# Mutating a minibinder against Bifidobacterium arsenate reductase

The starting design was a helical minibinder of 65 residues, modeled with its second and third helices against arsenate reductase from Bifidobacterium. All structures and effects on binding described here were computed, not measured.

Target sequence: MNDIETPIATIDPAQQNGKPLFVCYSRCSNCAKARAWLNEHNIDFTERDIKDDNPTTAELDRWHKKSGLPLKRFFNTSGQLYRNLGLKDKLTSMNEHEQLEILSTDGMLVKRPIVVNANTILVGFSPEAWSSALARTEDRIE

Starting design: SRYRRRFRRFRRIFLEMMPEKRSDYEEVAEELSLETEEDFYDLMEFAQEVMTPEQFREFYRRVYA

Modelled complex:
Amino acid sequence: MNDIETPIATIDPAQQNGKPLFVCYSRCSNCAKARAWLNEHNIDFTERDIKDDNPTTAELDRWHKKSGLPLKRFFNTSGQLYRNLGLKDKLTSMNEHEQLEILSTDGMLVKRPIVVNANTILVGFSPEAWSSALARTEDRIE
Amino acid sequence: SRYRRRFRRFRRIFLEMMPEKRSDYEEVAEELSLETEEDFYDLMEFAQEVMTPEQFREFYRRVYA
């Protein structure tokens, strides 16, 4: 009963000042669209470069579990590094620890953008998913 | 899909500019299913990664023209 009545919304250690963390790559067009979306919806956030300050195994483990998404969703499957490493054929033989380890080796393997927030983790930009997760009911009333 | 014309335009322009990457394109397109706006964004990211910055600027201009 308490677990249902009092959802556990915990600020992730990677968040700064309790703000949503926006993990992105500066030359990524999806990230540019997502940034514009956040600004349009007046969401204050901190920004983190996925290449220069890539996610750690511990961070990815926490984020993937909070998201409820399978760990494969955190792989940049359209990316050149993913294809060059042959990961499409290898993932089915890798356990979760092995997948977390390889994801943490290079930020270019990680799907972007990622939003890390107390209530939700978003992976990849989708206006519909981001509206459902980040836009409050009061934001619809003008 | 409401995005079908945009996916066809992407494919045409991409293969004109990067004919040697046809098999890479087909692999990515198969995995994405090409049905949603996120799929199109992922295709654009694929193009950005296999092209030089100069090639991608030209590609982007043609696709969004």
């Amino acid at each position: 009963m308490n677990d249902i009545e009092t959802p556990i919304a915990t600020i992730d250690p990677a968040q700064q000042n309790g703000k949503p963390l926006f993990v992105c790559y500066s030359r990524c067009s999806n990230c540019a669209k997502a940034r514009a979306w956040l600004n349009e919806h007046n969401i204050d956030f901190t920004e983190r470069d996925i290449k220069d300050d890539n996610p750690t195994t511990a961070e990815l483990d926490r984020w993937h579990k909070k998201s409820g998404l399978p760990l494969k969703r955190f792989f940049n499957t359209s990316g050149q590094l993913y294809r060059n490493l042959g990961l499409k054929d290898k993932l089915t033989s890798m356990n979760e620890h092995e997948q977390l380890e390889i994801l943490s080796t290079d930020g270019m393997l990680v799907k972007r953008p990622i939003v890390v927030n107390a209530n939700t983790i978003l992976v990849g930009f989708s206006p519909e998913a981001w509206s459902s997760a980040l836009a409050r009911t009061e934001d619809r009333i003008e | 899909s409401r995005y079908r014309r945009r996916f066809r335009r992407f494919r045409r322009i991409f293969l004109e500019m990067m004919p040697e990457k046809r098999s890479d394109y087909e692999e990515v397109a198969e995995e994405l299913s090409l049905e949603t706006e996120e799929d199109f964004y992922d295709l654009m990211e694929f193009a950005q990664e296999v092209m030089t910055p100069e090639q991608f600027r030209e590609f982007y201009r043609r696709v969004y023209a």

Along the binder's helix 3, Glu38 and Asp42 formed salt bridges with target Lys111, while Glu45 and Glu49 paired with target Arg112. Hydrogen bonds ran from Asp42 to target Asn30, from Gln48 to the backbone of target Arg27 and Ser29, and from Glu49 to the backbone of target Gln80. Binder Tyr41 lay against target Asn30, Lys33 and Phe125, and binder Phe46 against target Arg83. From helix 2, Val28 rested on target Ser78 and Arg83, while Glu31 paired with target Lys72 and touched target Thr77.

## 1. Glu38 to Tyr

Mutating binder Glu38 to Tyr was predicted to impair binding. The glutamate had linked helix 3 to target Lys111, and with tyrosine the binder could not be placed reliably. A neutral ring cannot form that salt bridge, which may explain the loss. The starting design was retained.

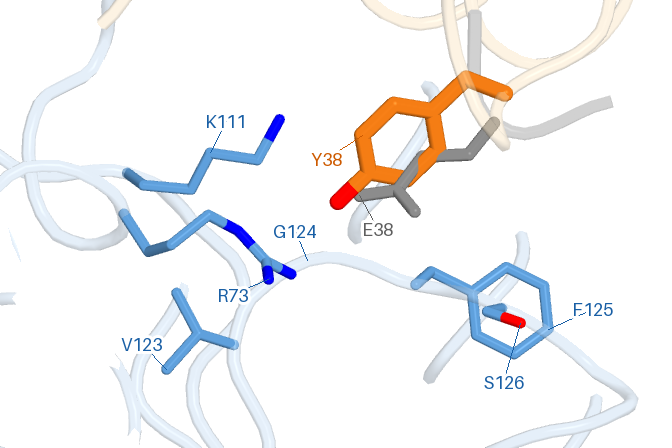
Glu38 to Tyr laid onto the earlier pose, with the old side chain gray, the new one orange and target residues, including Arg73 and Lys111, blue. Throughout, dashed lines are the polar contacts of just the one model drawn; the text goes by what most predictions agree on, which may be fewer bonds.

## 2. Asp42 to Ala

Per the model, binder Asp42 to Ala probably lowered affinity. Asp42, a turn further along helix 3, had reached both target Asn30 and Lys111, whereas a methyl group offers neither a hydrogen bond nor a charge. No dependable complex emerged to confirm that explanation, and the mutation was dropped.

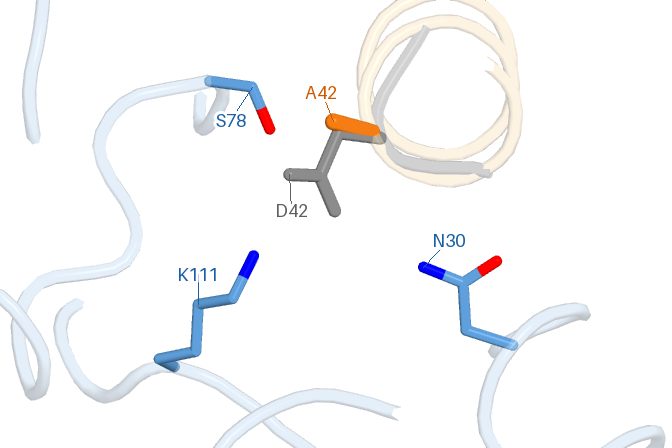
Asp42 to Ala overlaid on the earlier pose, near target Asn30, Ser78 and Lys111.

## 3. Glu38 to Arg

The call for binder Glu38 to Arg was that predicted binding went down. The mutation put a positive charge where an acid had paired with target Lys111. Loss of that pairing was a plausible cause, as with tyrosine, though the binder's placement was uncertain. The starting design remained the best design so far.

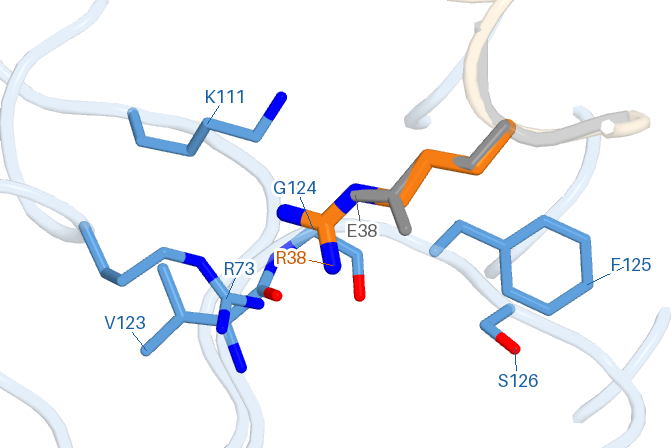
Glu38 to Arg superimposed on the earlier pose, near target Arg73, Lys111 and Phe125.

## 4. Glu27 to Phe and Gln48 to Glu

When binder Glu27 to Phe and Gln48 to Glu were modeled together, the complex was stabilized. On helix 2, Glu27 had only grazed target Lys88, but phenylalanine settled against target Tyr82, Arg83 and Lys88. An aromatic ring suits such a surface, since arginine and lysine have long hydrocarbon stems beneath their charges.

On helix 3, Glu48 made a hydrogen bond to target Ser29 in place of the glutamine's backbone bonds. Neither mutation was tested alone, so the credit could not be divided. Both were carried forward.

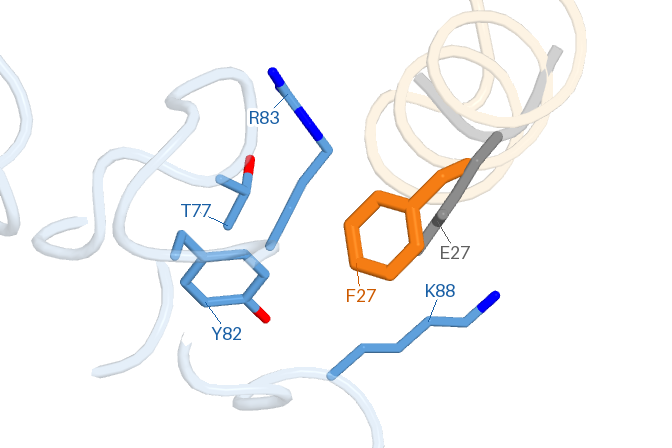
Glu27 to Phe beside target Thr77, Tyr82, Arg83 and Lys88.

## 5. Glu45 to Asp

Following binder Glu45 to Asp, predicted binding was enhanced. In the best design so far, this helix 3 glutamate had a hydrogen bond to target Asn30 and a salt bridge with target Arg112. Aspartate, one methylene shorter, gave up both and only brushed target Cys28 and Asn30. The contacts did not explain the gain, but Asp45 was kept.

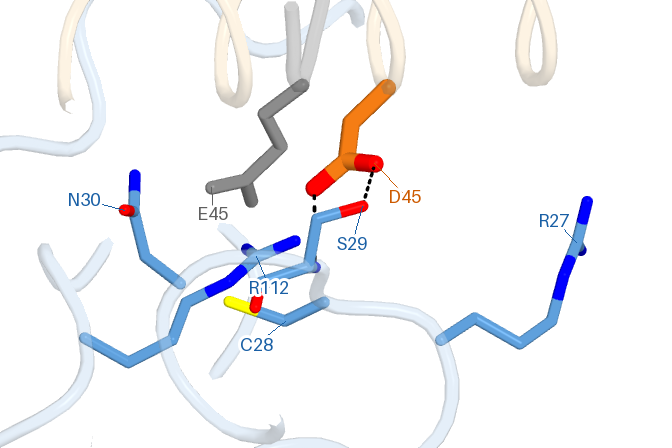
Glu45 to Asp near target Cys28, Asn30 and Arg112.

## 6. Glu38 to Leu

For binder Glu38 to Leu, the direction of predicted binding was steeply downward. Leucine is roughly as large as glutamate but has no charge to offer target Lys111, and the model found no convincing arrangement for the complex. Aromatic, basic and aliphatic replacements had now all fared worse, suggesting that the acid itself mattered. Glu38 stayed.

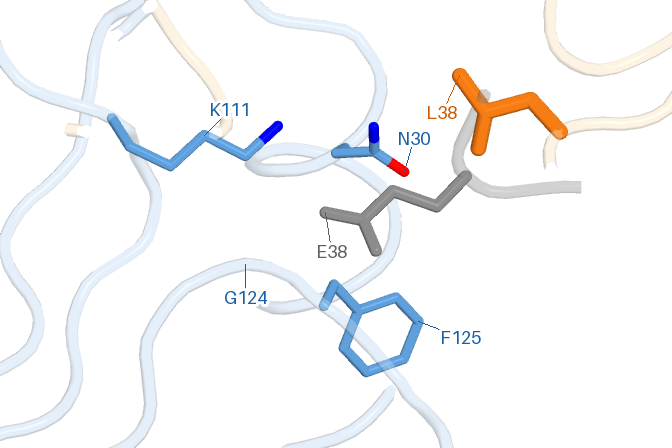
Glu38 to Leu laid onto the earlier pose, near target Asn30, Lys111 and Phe125.

## 7. Glu49 to Thr

Mutating binder Glu49 to Thr was predicted to impair binding severely. From helix 3, the glutamate had lain against target Gln80 and hydrogen-bonded to its backbone. Threonine made only glancing contact with target Ser78 and Arg112, and was probably too short to reach the same backbone. It was not adopted.

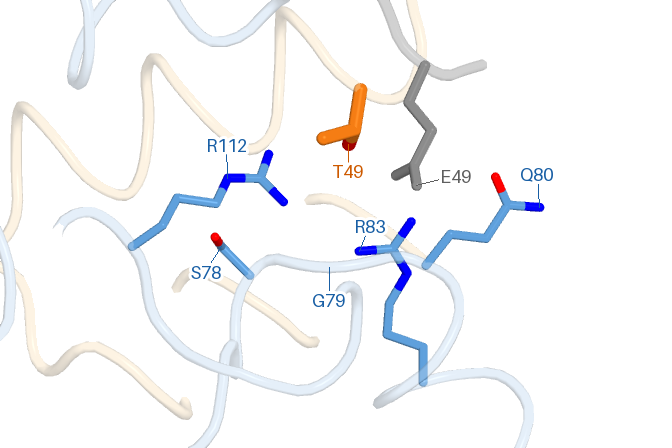
Glu49 to Thr near target Ser78, Gln80 and Arg112.

## 8. Asp45 to Asn

According to the model, binder Asp45 to Asn probably boosted affinity. Where aspartate had hardly engaged the target, asparagine formed hydrogen bonds with target Asn76, Ser78 and Arg112. The two side chains are almost the same size, but the amide can donate hydrogen bonds as well as accept them, which likely suited these polar loops.

Elsewhere, binder Glu49 gained a hydrogen bond to target Asn76 and a salt bridge with Arg112, while losing its packing against Gln80. Binder Glu37 came to rest on target Pro127. This became the best design so far.

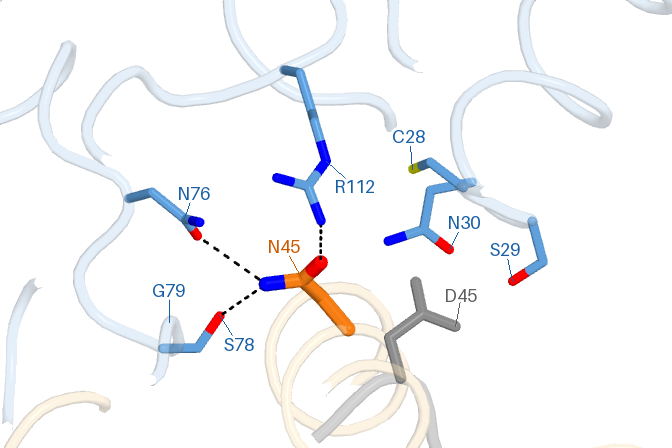
Asp45 to Asn among target Asn30, Asn76, Ser78 and Arg112.

## 9. Glu37 to Ser

For binder Glu37 to Ser, the computed call was weaker binding. On helix 3, Glu37 had hydrogen-bonded to target Ser126 and leaned on Pro127, despite the like charge of target Glu128 nearby. Serine only skimmed Glu128. Binder Glu38 also lost its salt bridge with target Lys111, although binder Phe27 regained contact with target Tyr82. The lost contacts apparently outweighed any relief from repulsion, and Glu37 was retained.

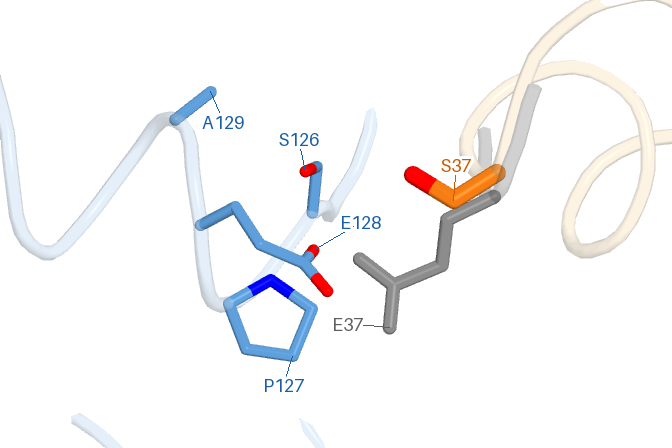
Glu37 to Ser beside target Ser126, Pro127 and Glu128.

## 10. Asp39 to Ile

When binder Asp39 to Ile was modeled, the complex was strongly destabilized. Asp39 had no persistent contact with the target, and the mutant could not be positioned with confidence, so contacts gave no explanation. A branched, hydrophobic residue might have disturbed helix 3, but that was conjecture. The mutation was discarded.

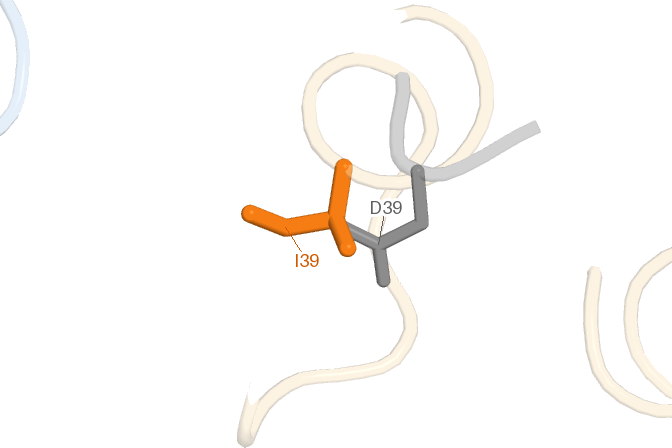
Asp39 to Ile, with no target residue close enough to be drawn.

## 11. Thr36 to Pro and Glu37 to Ser

Following binder Thr36 to Pro and Glu37 to Ser, predicted binding was greatly reduced. Position 36, in the loop before helix 3, had no lasting target contact with either side chain. Ser37 again gave up target Ser126 and Pro127, binder Glu38 lost its bridge to target Lys111, and binder Glu49 no longer rested on target Gly79.

The drop was larger than with Ser37 alone, perhaps because proline constrained the loop leading into the helix. Neither mutation was kept.

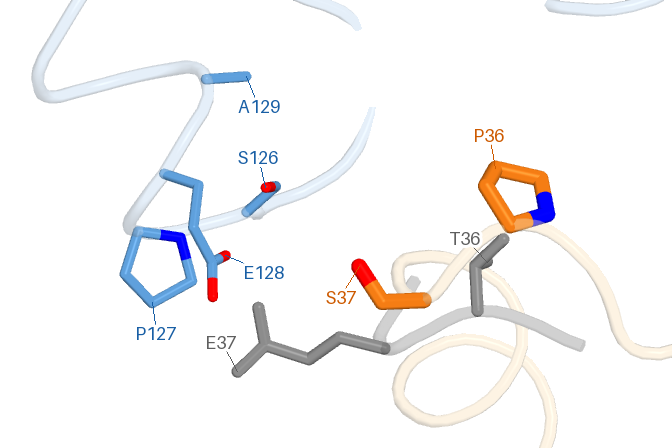
Thr36 to Pro and Glu37 to Ser, with target Ser126, Pro127 and Glu128.

## 12. Glu48 to Lys

With binder Glu48 to Lys, predicted binding moved sharply downward. Glu48 had nestled against target Cys28 and Ser29, hydrogen-bonding to both the side chain and backbone of the serine. Lysine's charged amine cannot accept hydrogen bonds and might also have been repelled by target Arg27, though no trustworthy pose was available to check this. Glu48 stayed.

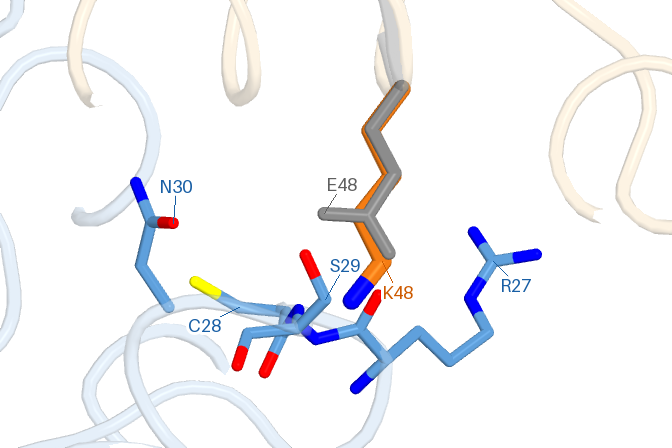
Glu48 to Lys overlaid on the earlier pose, near target Arg27, Cys28 and Ser29.

## 13. Glu49 to Ala

Mutating binder Glu49 to Ala was predicted to impair binding greatly. The glutamate had engaged target Asn76, Gly79, Arg112 and the backbone of Gln80. Alanine held none of these, and binder Tyr41 also lost its packing against target Asn30. Together with the threonine result, this suggested a need for glutamate's reach, its charge, or both. The best design so far was unchanged.

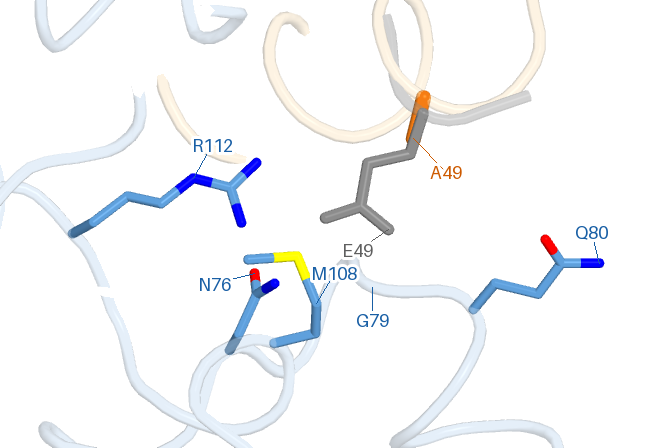
Glu49 to Ala near target Asn76, Gly79, Gln80 and Arg112.

## 14. Glu37 to Ser and Tyr60 to Gln

Per the model, binder Glu37 to Ser with Tyr60 to Gln probably lowered affinity. Ser37 once more lost target Ser126 and Pro127. On helix 4, Tyr60 had lain along target Lys33 and hydrogen-bonded to it, whereas glutamine only grazed Ser29 and Lys33. Binder Tyr64 lost its bond to that lysine too. Since Ser37 alone had already fared worse, the cost of Gln60 was unclear. Both were dropped.

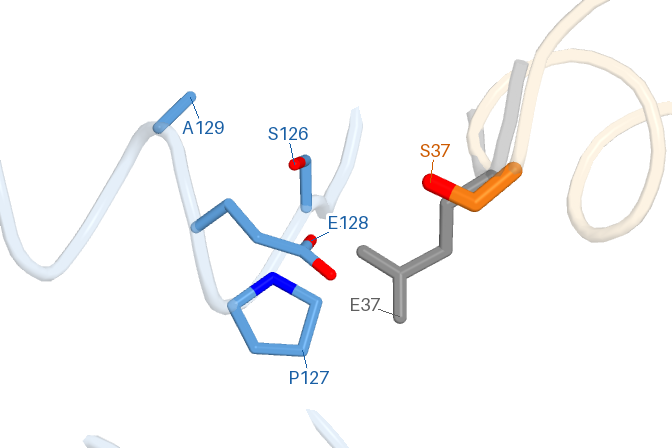
The Glu37 to Ser mutation of this pair, near target Ser126, Pro127 and Glu128.

## 15. Asp42 to Ala

The call for binder Asp42 to Ala, now made in the best design so far, was that predicted binding went down. Alanine preserved the backbone hydrogen bond to target Ser78 but lost the salt bridge with target Lys111, and binder Tyr64 lost its bond to target Lys33. The same outcome in two backgrounds supported a role for the acid, which was retained.

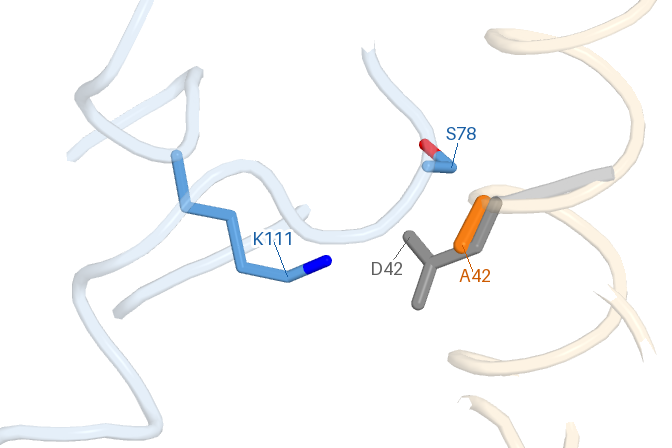
Asp42 to Ala beside target Ser78 and Lys111.

## 16. Leu32 to Ser

For binder Leu32 to Ser, predicted binding showed no clear change in either direction. On helix 2, leucine had only brushed target Thr77 and Ser78. Serine made no consistent contact, while binder Phe27 regained target Tyr82. The position seemed peripheral to the interface, and the mutation was not carried forward.

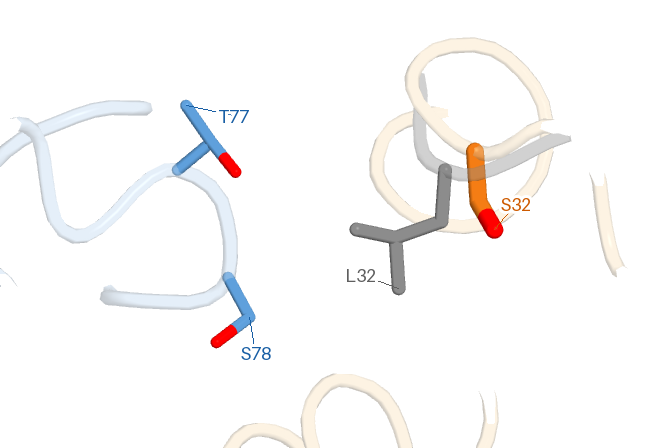
Leu32 to Ser near target Thr77 and Ser78.

## The final design

Design 8 was the best overall: SRYRRRFRRFRRIFLEMMPEKRSDYEFVAEELSLETEEDFYDLMNFAEEVMTPEQFREFYRRVYA

It differed from the start by Glu27 to Phe, Gln48 to Glu and Glu45 to Asn, the last reached by way of aspartate. Its predicted binding was far better than the starting design's, and its interface was modeled with confidence.

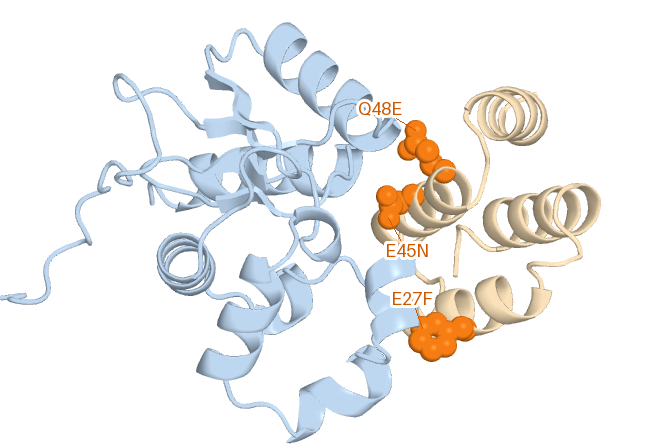
The whole final complex, with the target pale blue, the binder pale orange and the changed side chains Phe27, Asn45 and Glu48 as orange spheres.

## What this target wants from a binder

The predictions favored an interface carried by acids along binder helix 3: Glu38 facing target Arg73 and Lys111, Asp42 sharing Lys111, and Glu49 reaching Asn76, Arg112 and the Gln80 backbone. They also favored glutamate over serine at binder position 37, against target Ser126 and Pro127, and a hydrogen bond acceptor at position 48, facing target Ser29. At position 45, however, a short neutral amide did better than either acid, even beside an arginine.

Aromatic side chains completed the modeled interface, with binder Phe27 and Phe46 on target Arg83, Tyr41 on target Phe125, and Tyr60 and Tyr64 at target Lys33, although none was tested alone.

The predictions argued against removing the charge at binder positions 38 and 42, putting small neutral residues at 37 or 49, or placing lysine at 48. They also disfavored isoleucine at 39 and, at least alongside Ser37, proline at 36, so a position without target contacts was not necessarily free to change.